Substitutions in an antibody Fv directed at a DUF1573 domain-containing protein

Target, a DUF1573 domain-containing protein: MKKLLLLGLILFAGANLAKAQSAEFKFEKEVHDFGKIKEGVVATYDFKFTNVGDEPLIITNVTAPCGCTVPKWTKEPVKKGETGIVTVSYNSAGRPMPFNKNVTITSNTKTPTKVLYIKGEVEPATKPAGK

Starting Fv, numbered sequentially along each chain: VH: QVQLQQSGAELVKPGASVKLSCKASGYDFNKGAMYWVKQRPGQGLEWIGEIIPVIDHTNFNEKFKSKATLTVDKSSSTAYMQLSSLTSEDSAVYYCTRLAYDHYWGQGTLVTVSA VL: DIQMTQSPASLSVSVGETVTITCRASENIDNLLAWYQQKQGKSPQLLVYATSYLADGVPSRFSGSGSGTQYSLKINSLQSEDFGSYYCQHNYDRPVTFGGGTKLEIK

The predicted pose of the binder on its target:
């Protein structure tokens, strides 16, 4: 019992040290619901994160499932304790239906593929003025 | 009311550049997208690209990536397209459009490239 | 790039007939398809978007249908003002592409 507890503490301490030798995301939220938006709006949300690891955090790419979803991100390395942003925009033009989209972040963190989600509902616009 | 008012016809020489404008009103220009479309005489429609002012985003059909530059002036709600190194293949009507469900199109700008 | 194949390329019909124009996408476009009418010398005008949503002010004799890769525009009881060119367009991905067009002539 005592030897197993000691071994468990050593393994736990080693695992923590290994994790602390990399960059690591801490996002404030990983899912954003835009609620209802009017068609034609480009809905935009900034997913803010802090680098809680020991190495500079580098986002190498962010991909989206279609051209309807546009990611932008902090290109510079994010130092330990500093913040970065992944901005995700949804272009609702021609898309009068609910959406649930993701973006995939590739980085030098211990979670080398990180996923963020956006969702919402698109209200069809009414008849254009001047009818 | 949404309106897209395009600049007047252009007669230009090969090798020159031209800057076309599209003034928008009746919606939140900054939070929308603007699209540009080419139509050669007697031919169909080609998507050139898009600009999204709120995030400074442009995206182009690869065919037009070295031909067209898209910009905006947010304070005047005006979109611009510059076409460079003009050839006879660039002679066309150019439209700006929202491609949203309210789908207003500008009236088109005729560009004629002639020696 | 998603290719949009539109047929027929031209059609000559009488007033009162029913017309169907088809559009085939080279891959699934998830119902994100619009139809436009263009009169000679004018800008395109939206008829239908997202497959079946009728634009405001468009007569109910126009309807759209389809899914996946195959889509149709139907015009019931054709009127003389319906002549012109018709284009399909997808908004599924980039680049946005259009069908080659259908010229509708009234006999």
């Amino acid at each position: 019992m005592k030897k197993l507890l000691l071994l468990g503490l050593i393994l736990f301490a080693g695992a923590n040290l290994a994790k602390a030798q990399s960059a690591e995301f801490k996002f404030e939220k990983e899912v954003h619901d835009f609620g209802k938006i009017k068609e034609g709006v480009v809905a935009t949300y900034d997913f803010k994160f802090t680098n809680v690891g020991d190495e500079p955090l580098i986002i190498t790419n962010v991909t989206a499932p279609c051209g309807c979803t546009v990611p932008k991100w902090t290109k510079e390395p994010v130092k330990k304790g500093e913040t970065g942003i992944v901005t995700v925009s949804y272009n609702s033009a021609g898309r009068p239906m609910p959406f649930n989209k993701n973006v995939t972040i590739t980085s030098n963190t211990k979670t080398p593929t990180k996923v963020l989600y956006i969702k919402g509902e698109v209200e069809p616009a009414t008849k254009p003025a001047g009818k | 009311q949404v309106q897209l008012q395009q600049s007047g016809a252009e007669l230009v020489k090969p090798g020159a550049s031209v800057k076309l404008s599209c003034k928008a009103s009746g919606y939140d220009f900054n939070k929308g997208a603007m699209y540009w479309v080419k139509q050669r005489p007697g031919q169909g429609l080609e998507w050139i690209g898009e600009i999204i002012p709120v995030i400074d985003h442009t995206n182009f059909n690869e065919k037009f990536k070295s031909k067209a530059t898209l910009t905006v002036d947010k304070s005047s709600s005006t979109a611009y397209m510059q076409l460079s190194s003009l050839t006879s293949e660039d002679s066309a009507v150019y439209y700006c459009t929202r491609l949203a469900y309210d789908h207003y199109w500008g009236q088109g700008t005729l560009v004629t490239v002639s020696a | 790039d998603i290719q949009m194949t539109q047929s027929p390329a031209s059609l000559s019909v009488s007033v009162g007939e029913t017309v169907t124009i088809t559009c085939r996408a080279s891959e699934n476009i998830d119902n994100l398809l619009a139809w436009y009418q263009q009169k000679q010398g004018k800008s395109p005008q939206l008829l239908v978007y997202a497959t079946s949503y009728l634009a405001d002010g468009v007569p109910s004799r126009f309807s759209g249908s389809g899914s996946g890769t195959q889509y149709s525009l139907k015009i019931n009881s054709l009127q003389s003002e319906d002549f012109g060119s018709y284009y399909c367009q997808h908004n599924y991905d980039r680049p946005v592409t259009f069908g080659g067009g259908t010229k509708l002539e009234i006999k």

All structures and binding effects described here were computed, and none was measured.

(1) The first variant combined heavy G32Y and Y101E. G32 had only grazed target G40 and V42, while Y101 lay against target E39 and A125. The model suggested that the pair enhanced recognition, and this variant became the template. Y32 rested on target G40 and V41, and E101 hydrogen-bonded to the backbone of target A125, although it sat near the like-charged E39. Either new contact could have contributed.

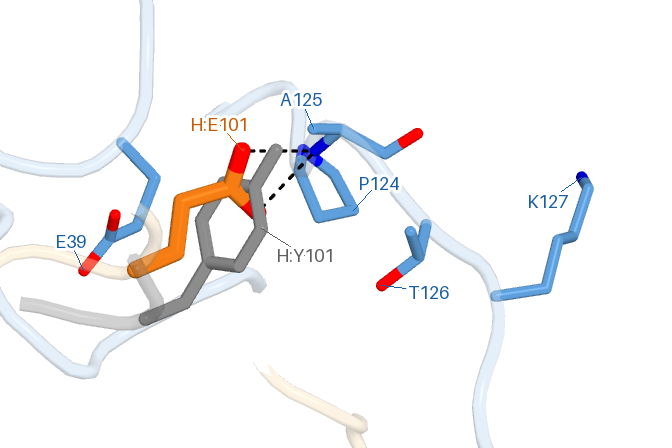
Heavy Y101E near target E39, P124 and A125, with the old side chain gray, the new one orange and target residues blue. Dashes in these pictures mark polar contacts in a single prediction; the text follows the consensus of the predictions, so the two can differ.

(2) Heavy A100Y and E101G were combined with light Y53W and N91S. A100 had made little contact, E101 and N91 had formed hydrogen bonds, and Y53 had covered three target prolines. Predicted affinity stayed near that of the template, which was retained. Y100 reached target A93 and G94, and W53 added target T126, but the E101 bonds and the N91 bond to target A93 disappeared. Gains and losses may have cancelled.

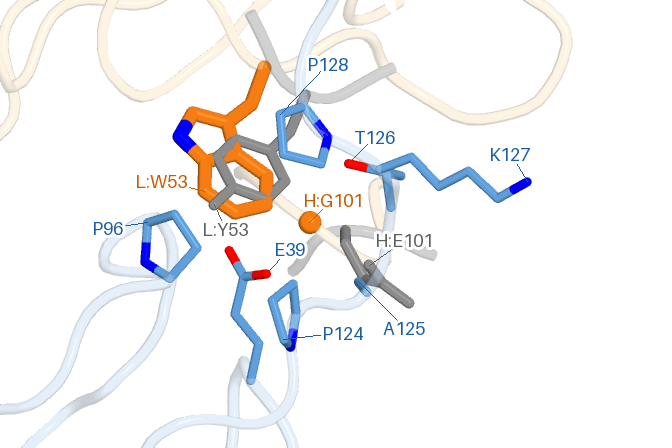
Light Y53W and heavy E101G near target E39, P96 and P124 to P128.

(3) Heavy Y32F accompanied light L32D, L54I and Y92S. On the target, Y32 had contacted G40 and V41, L32 had met R95 and M97, and L54 and Y92 had hydrogen-bonded to T126 and R95, respectively. Predicted binding fell sharply, and the variant was discarded. Heavy F32 and light S92 preserved their contacts. Light D32 formed a salt bridge with target R95 but left M97, I54 lost its hydrogen bond, and light Y49 separated from target G94 and P96. The salt bridge probably could not repay the lost nonpolar packing.

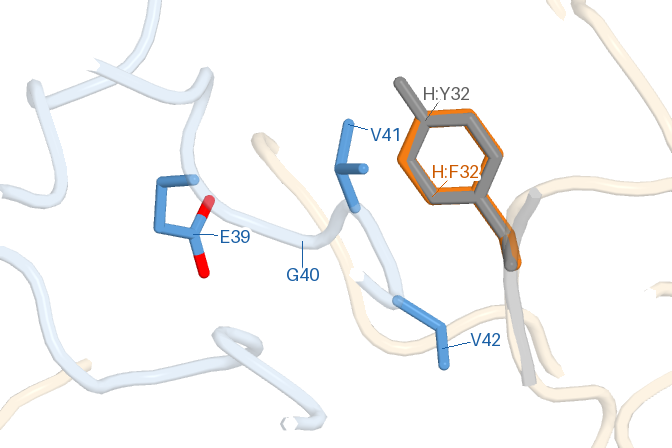
Heavy Y32F beside target G40 and V41.

(4) Heavy Y32S, I52L and A100P were tested with light Y49D. Y32 and I52 had covered target G40 to V42, A100 had contributed little contact, and Y49 had lain across target E39, G94 and P96. Modelling indicated poorer recognition, so the template stood. P100 reached target A93 and G94, but S32 largely withdrew from the surface and D49 placed a negative charge beside target E39. Repulsion and the removal of two rings were plausible causes.

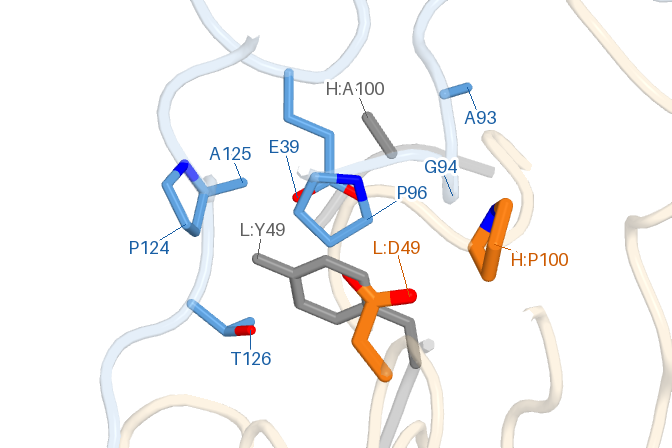
Light Y49D and heavy A100P near target E39, A93, G94 and P96.

(5) Heavy H57Y and E101Y were paired with light L32I and S52N. The original residues had contacted target V70, E39, R95 and A129, respectively, among others. Computed affinity remained about level with the template, which was kept. Y101 exchanged the hydrogen bond to target A125 for packing against E39, and the other three residues preserved their contacts. This hinted that heavy Y32 had mattered more than E101 in variant 1, although neither was isolated.

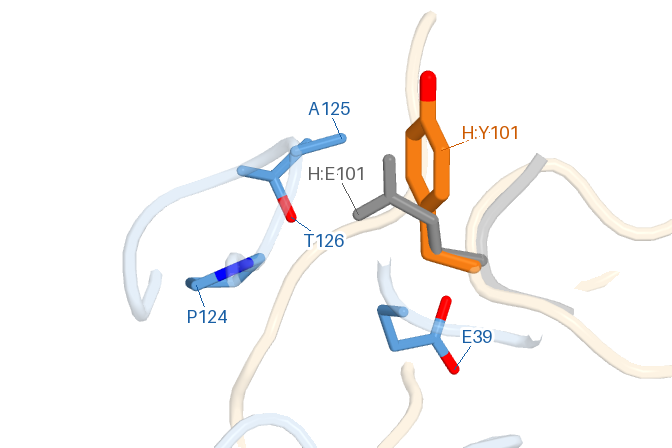
Heavy E101Y near target E39, P124 and A125.

(6) Heavy H57Y alone replaced a histidine resting on target V70. Predicted binding stayed put, and the substitution was not adopted. Tyrosine met the same valine, suggesting that either ring served.

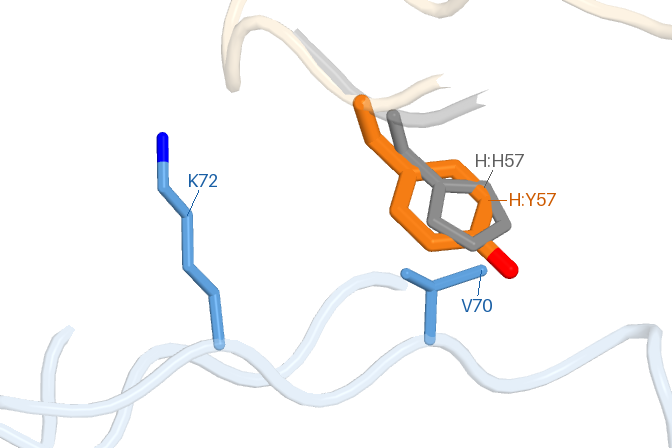
Heavy H57Y beside target V70 and K72.

(7) Light R94S removed an arginine that had only brushed target G67 and N91. The model suggested no appreciable effect on recognition, and the template was unchanged. S94 made no persistent contact, and the arginine had probably offered little to lose.

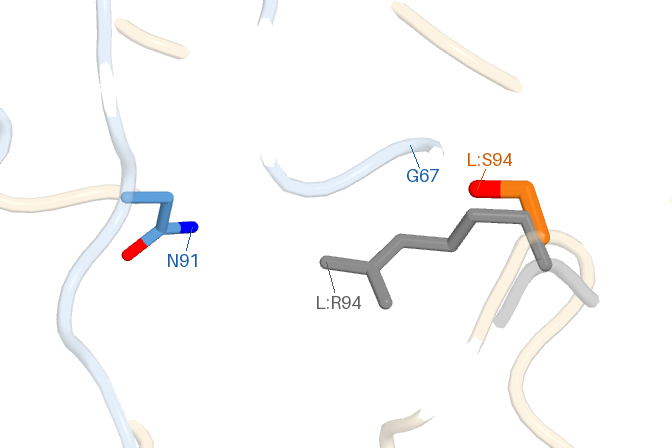
Light R94S near target G67 and N91.

(8) Heavy L99N and E101Y came with light L32I and S52D. On the target, L99 had skimmed A93 and G94, E101 had bonded to E39 and A125, L32 had covered R95 and M97, and S52 had bonded to A129. Expected affinity held at baseline, leaving the template in place. N99 settled against target A93, while Y101 and I32 lost target A125 and M97, respectively. D52 retained its bond, presumably because only backbone atoms took part.

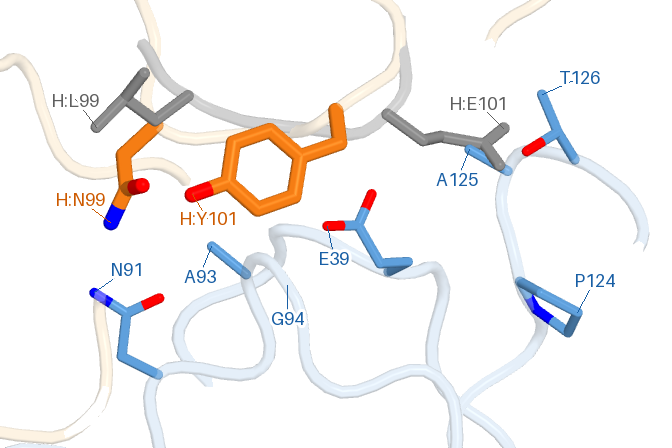
Heavy E101Y and L99N near target E39, A93 and A125.

(9) Heavy V54S, D56Y and A100N altered three marginal contacts, and light L32V shortened the leucine on target R95 and M97. Predicted binding scarcely moved, and none was carried forward. The heavy positions remained peripheral, which may explain their tolerance. V32 no longer reached target M97, and light N91 lost its bond to target A93, without evident net cost.

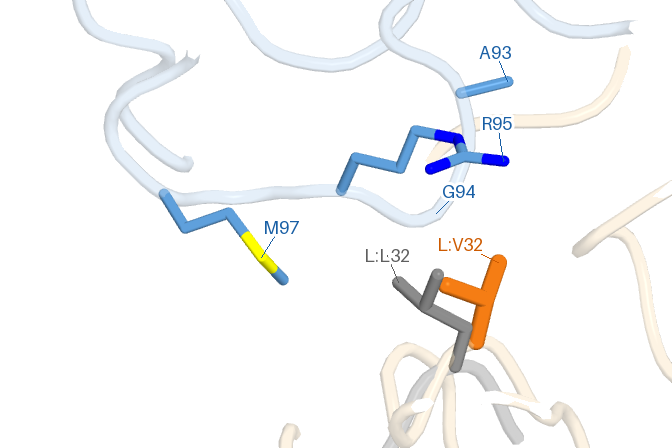
Light L32V beside target R95 and M97.

(10) Heavy I52L, A100G and D102P were combined with light L32F. I52 had touched target V42 and L32 target R95 and M97, whereas A100 and D102 had little or no contact. The model suggested enhanced recognition, and this variant became the template. L52 and F32 kept the same partners, and heavy V54 now engaged target V42 and T44. The broader ring may have covered its partners better, or glycine and proline may have reshaped CDR-H3, but these effects were not separated.

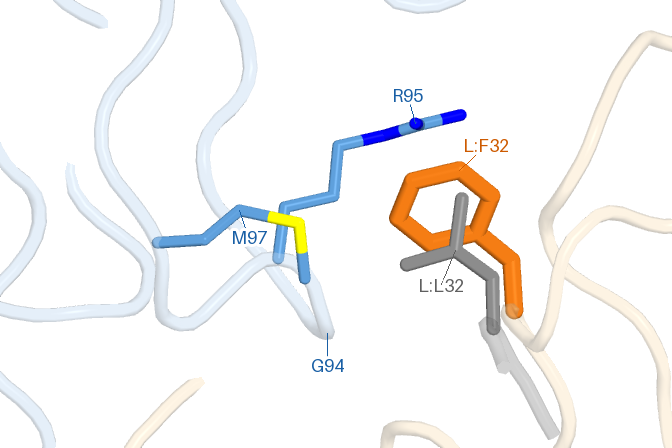
Light L32F beside target G94, R95 and M97.

(11) Heavy G100N added a side chain where glycine had grazed target E39, G40 and A93. Computed affinity was similar to that of the template, so glycine remained. N100 contacted target G94, but heavy L99 left target A93 and heavy E101 lost a bond to target E39, suggesting an even exchange.

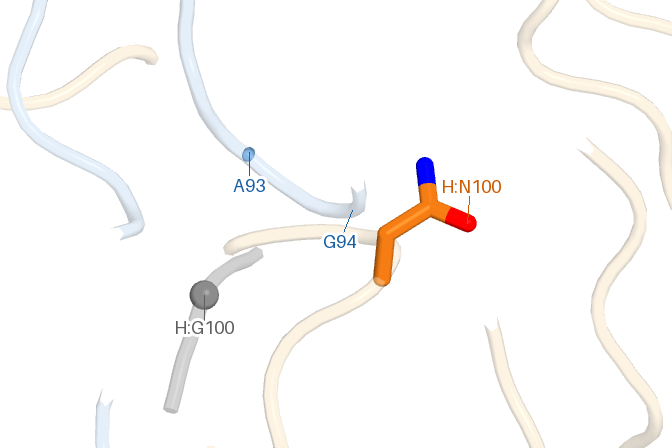
Heavy G100N near target A93 and G94, with the old binder superimposed on the new pose.

(12) Heavy D56T and H57L accompanied light F32Y and D56A. Both aspartates had been peripheral, H57 had touched target V70, and F32 had covered target R95 and M97. Predicted binding went down, and the variant was dropped. L57 added target K72 and light Y32 kept both partners, but heavy I55 left target V70 and light Y92 lost its bond to target R95. These neighbouring losses may have outweighed the contacts gained.

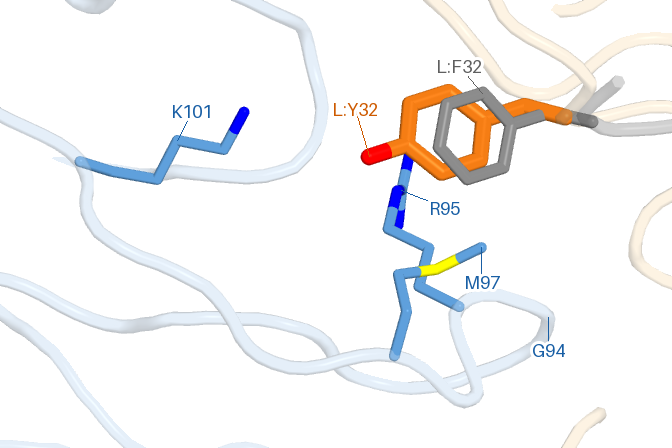
Light F32Y near target R95, M97 and K101.

(13) Heavy L52W enlarged a CDR-H2 residue that had rested only on target V42. Modelling indicated enhanced recognition, and the variant became the template. W52 spanned target V42, C68, V70, S89 and N91. The gain belonged to this single substitution, probably because the broad indole covered strand surface beyond the reach of leucine or isoleucine.

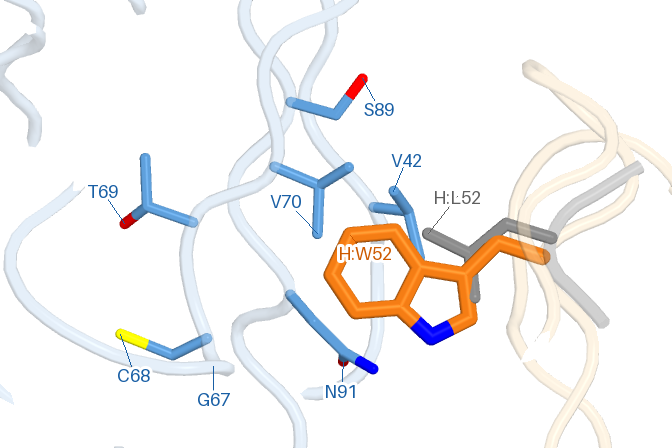
Heavy L52W among target V42, C68, V70, S89 and N91.

(14) Light F32I, Y49K, L54Y and D56G were introduced together. On the target, F32 had covered R95 and M97, Y49 had met E39, G94 and P96, L54 had bonded to T126, and D56 had brushed it. Predicted affinity stayed near baseline, and the template was retained. I32 kept both partners and K49 formed a salt bridge with target E39. Lost hydrogen bonds from light position 54 and heavy E101 may have offset that bridge.

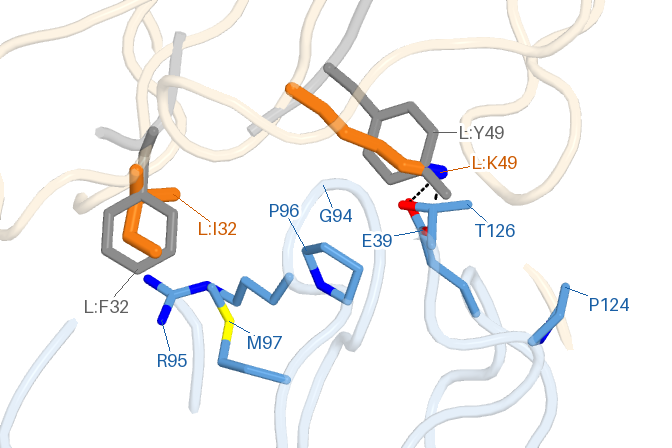
Light Y49K and F32I near target E39, R95, P96 and M97.

Variant 13 was the best design, with predicted binding far better than that of the starting Fv. It carried heavy G32Y, I52W, A100G, Y101E and D102P, together with light L32F.

Final Fv: VH: QVQLQQSGAELVKPGASVKLSCKASGYDFNKYAMYWVKQRPGQGLEWIGEIWPVIDHTNFNEKFKSKATLTVDKSSSTAYMQLSSLTSEDSAVYYCTRLGEPHYWGQGTLVTVSA VL: DIQMTQSPASLSVSVGETVTITCRASENIDNFLAWYQQKQGKSPQLLVYATSYLADGVPSRFSGSGSGTQYSLKINSLQSEDFGSYYCQHNYDRPVTFGGGTKLEIK

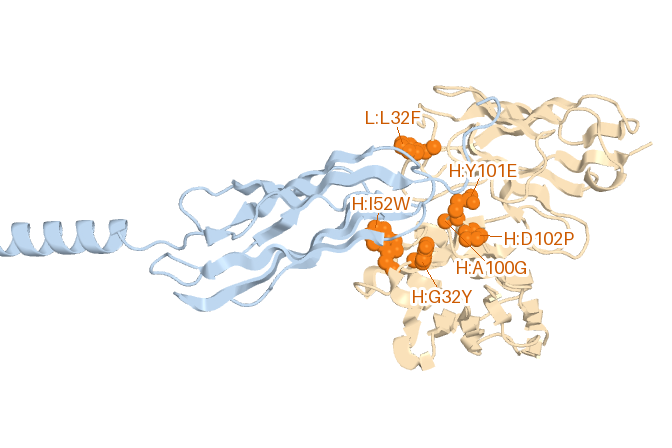
The final complex, with the target pale blue, the binder pale orange and side chains that differ from the start shown as orange spheres.

Overall, the predictions favored broad side-chain packing on this target. The clearest case was tryptophan at heavy 52, over target V42, V70 and their neighbours. Combined substitutions also supported an aromatic residue at heavy 32 against target G40 and V41, and a nonpolar one at light 32 against target R95 and M97. Light Y49 and Y53 covered target P96, while hydrogen bonds from the binder backbone held target E39, V42, R95 and A129. Heavy 57 accepted histidine or tyrosine, and light 94 tolerated serine. The features to avoid, each seen only alongside other substitutions, were aspartate at light 32 or 49, serine at heavy 32 and possibly tyrosine at light 32. Neither variant that added a salt bridge improved predicted binding.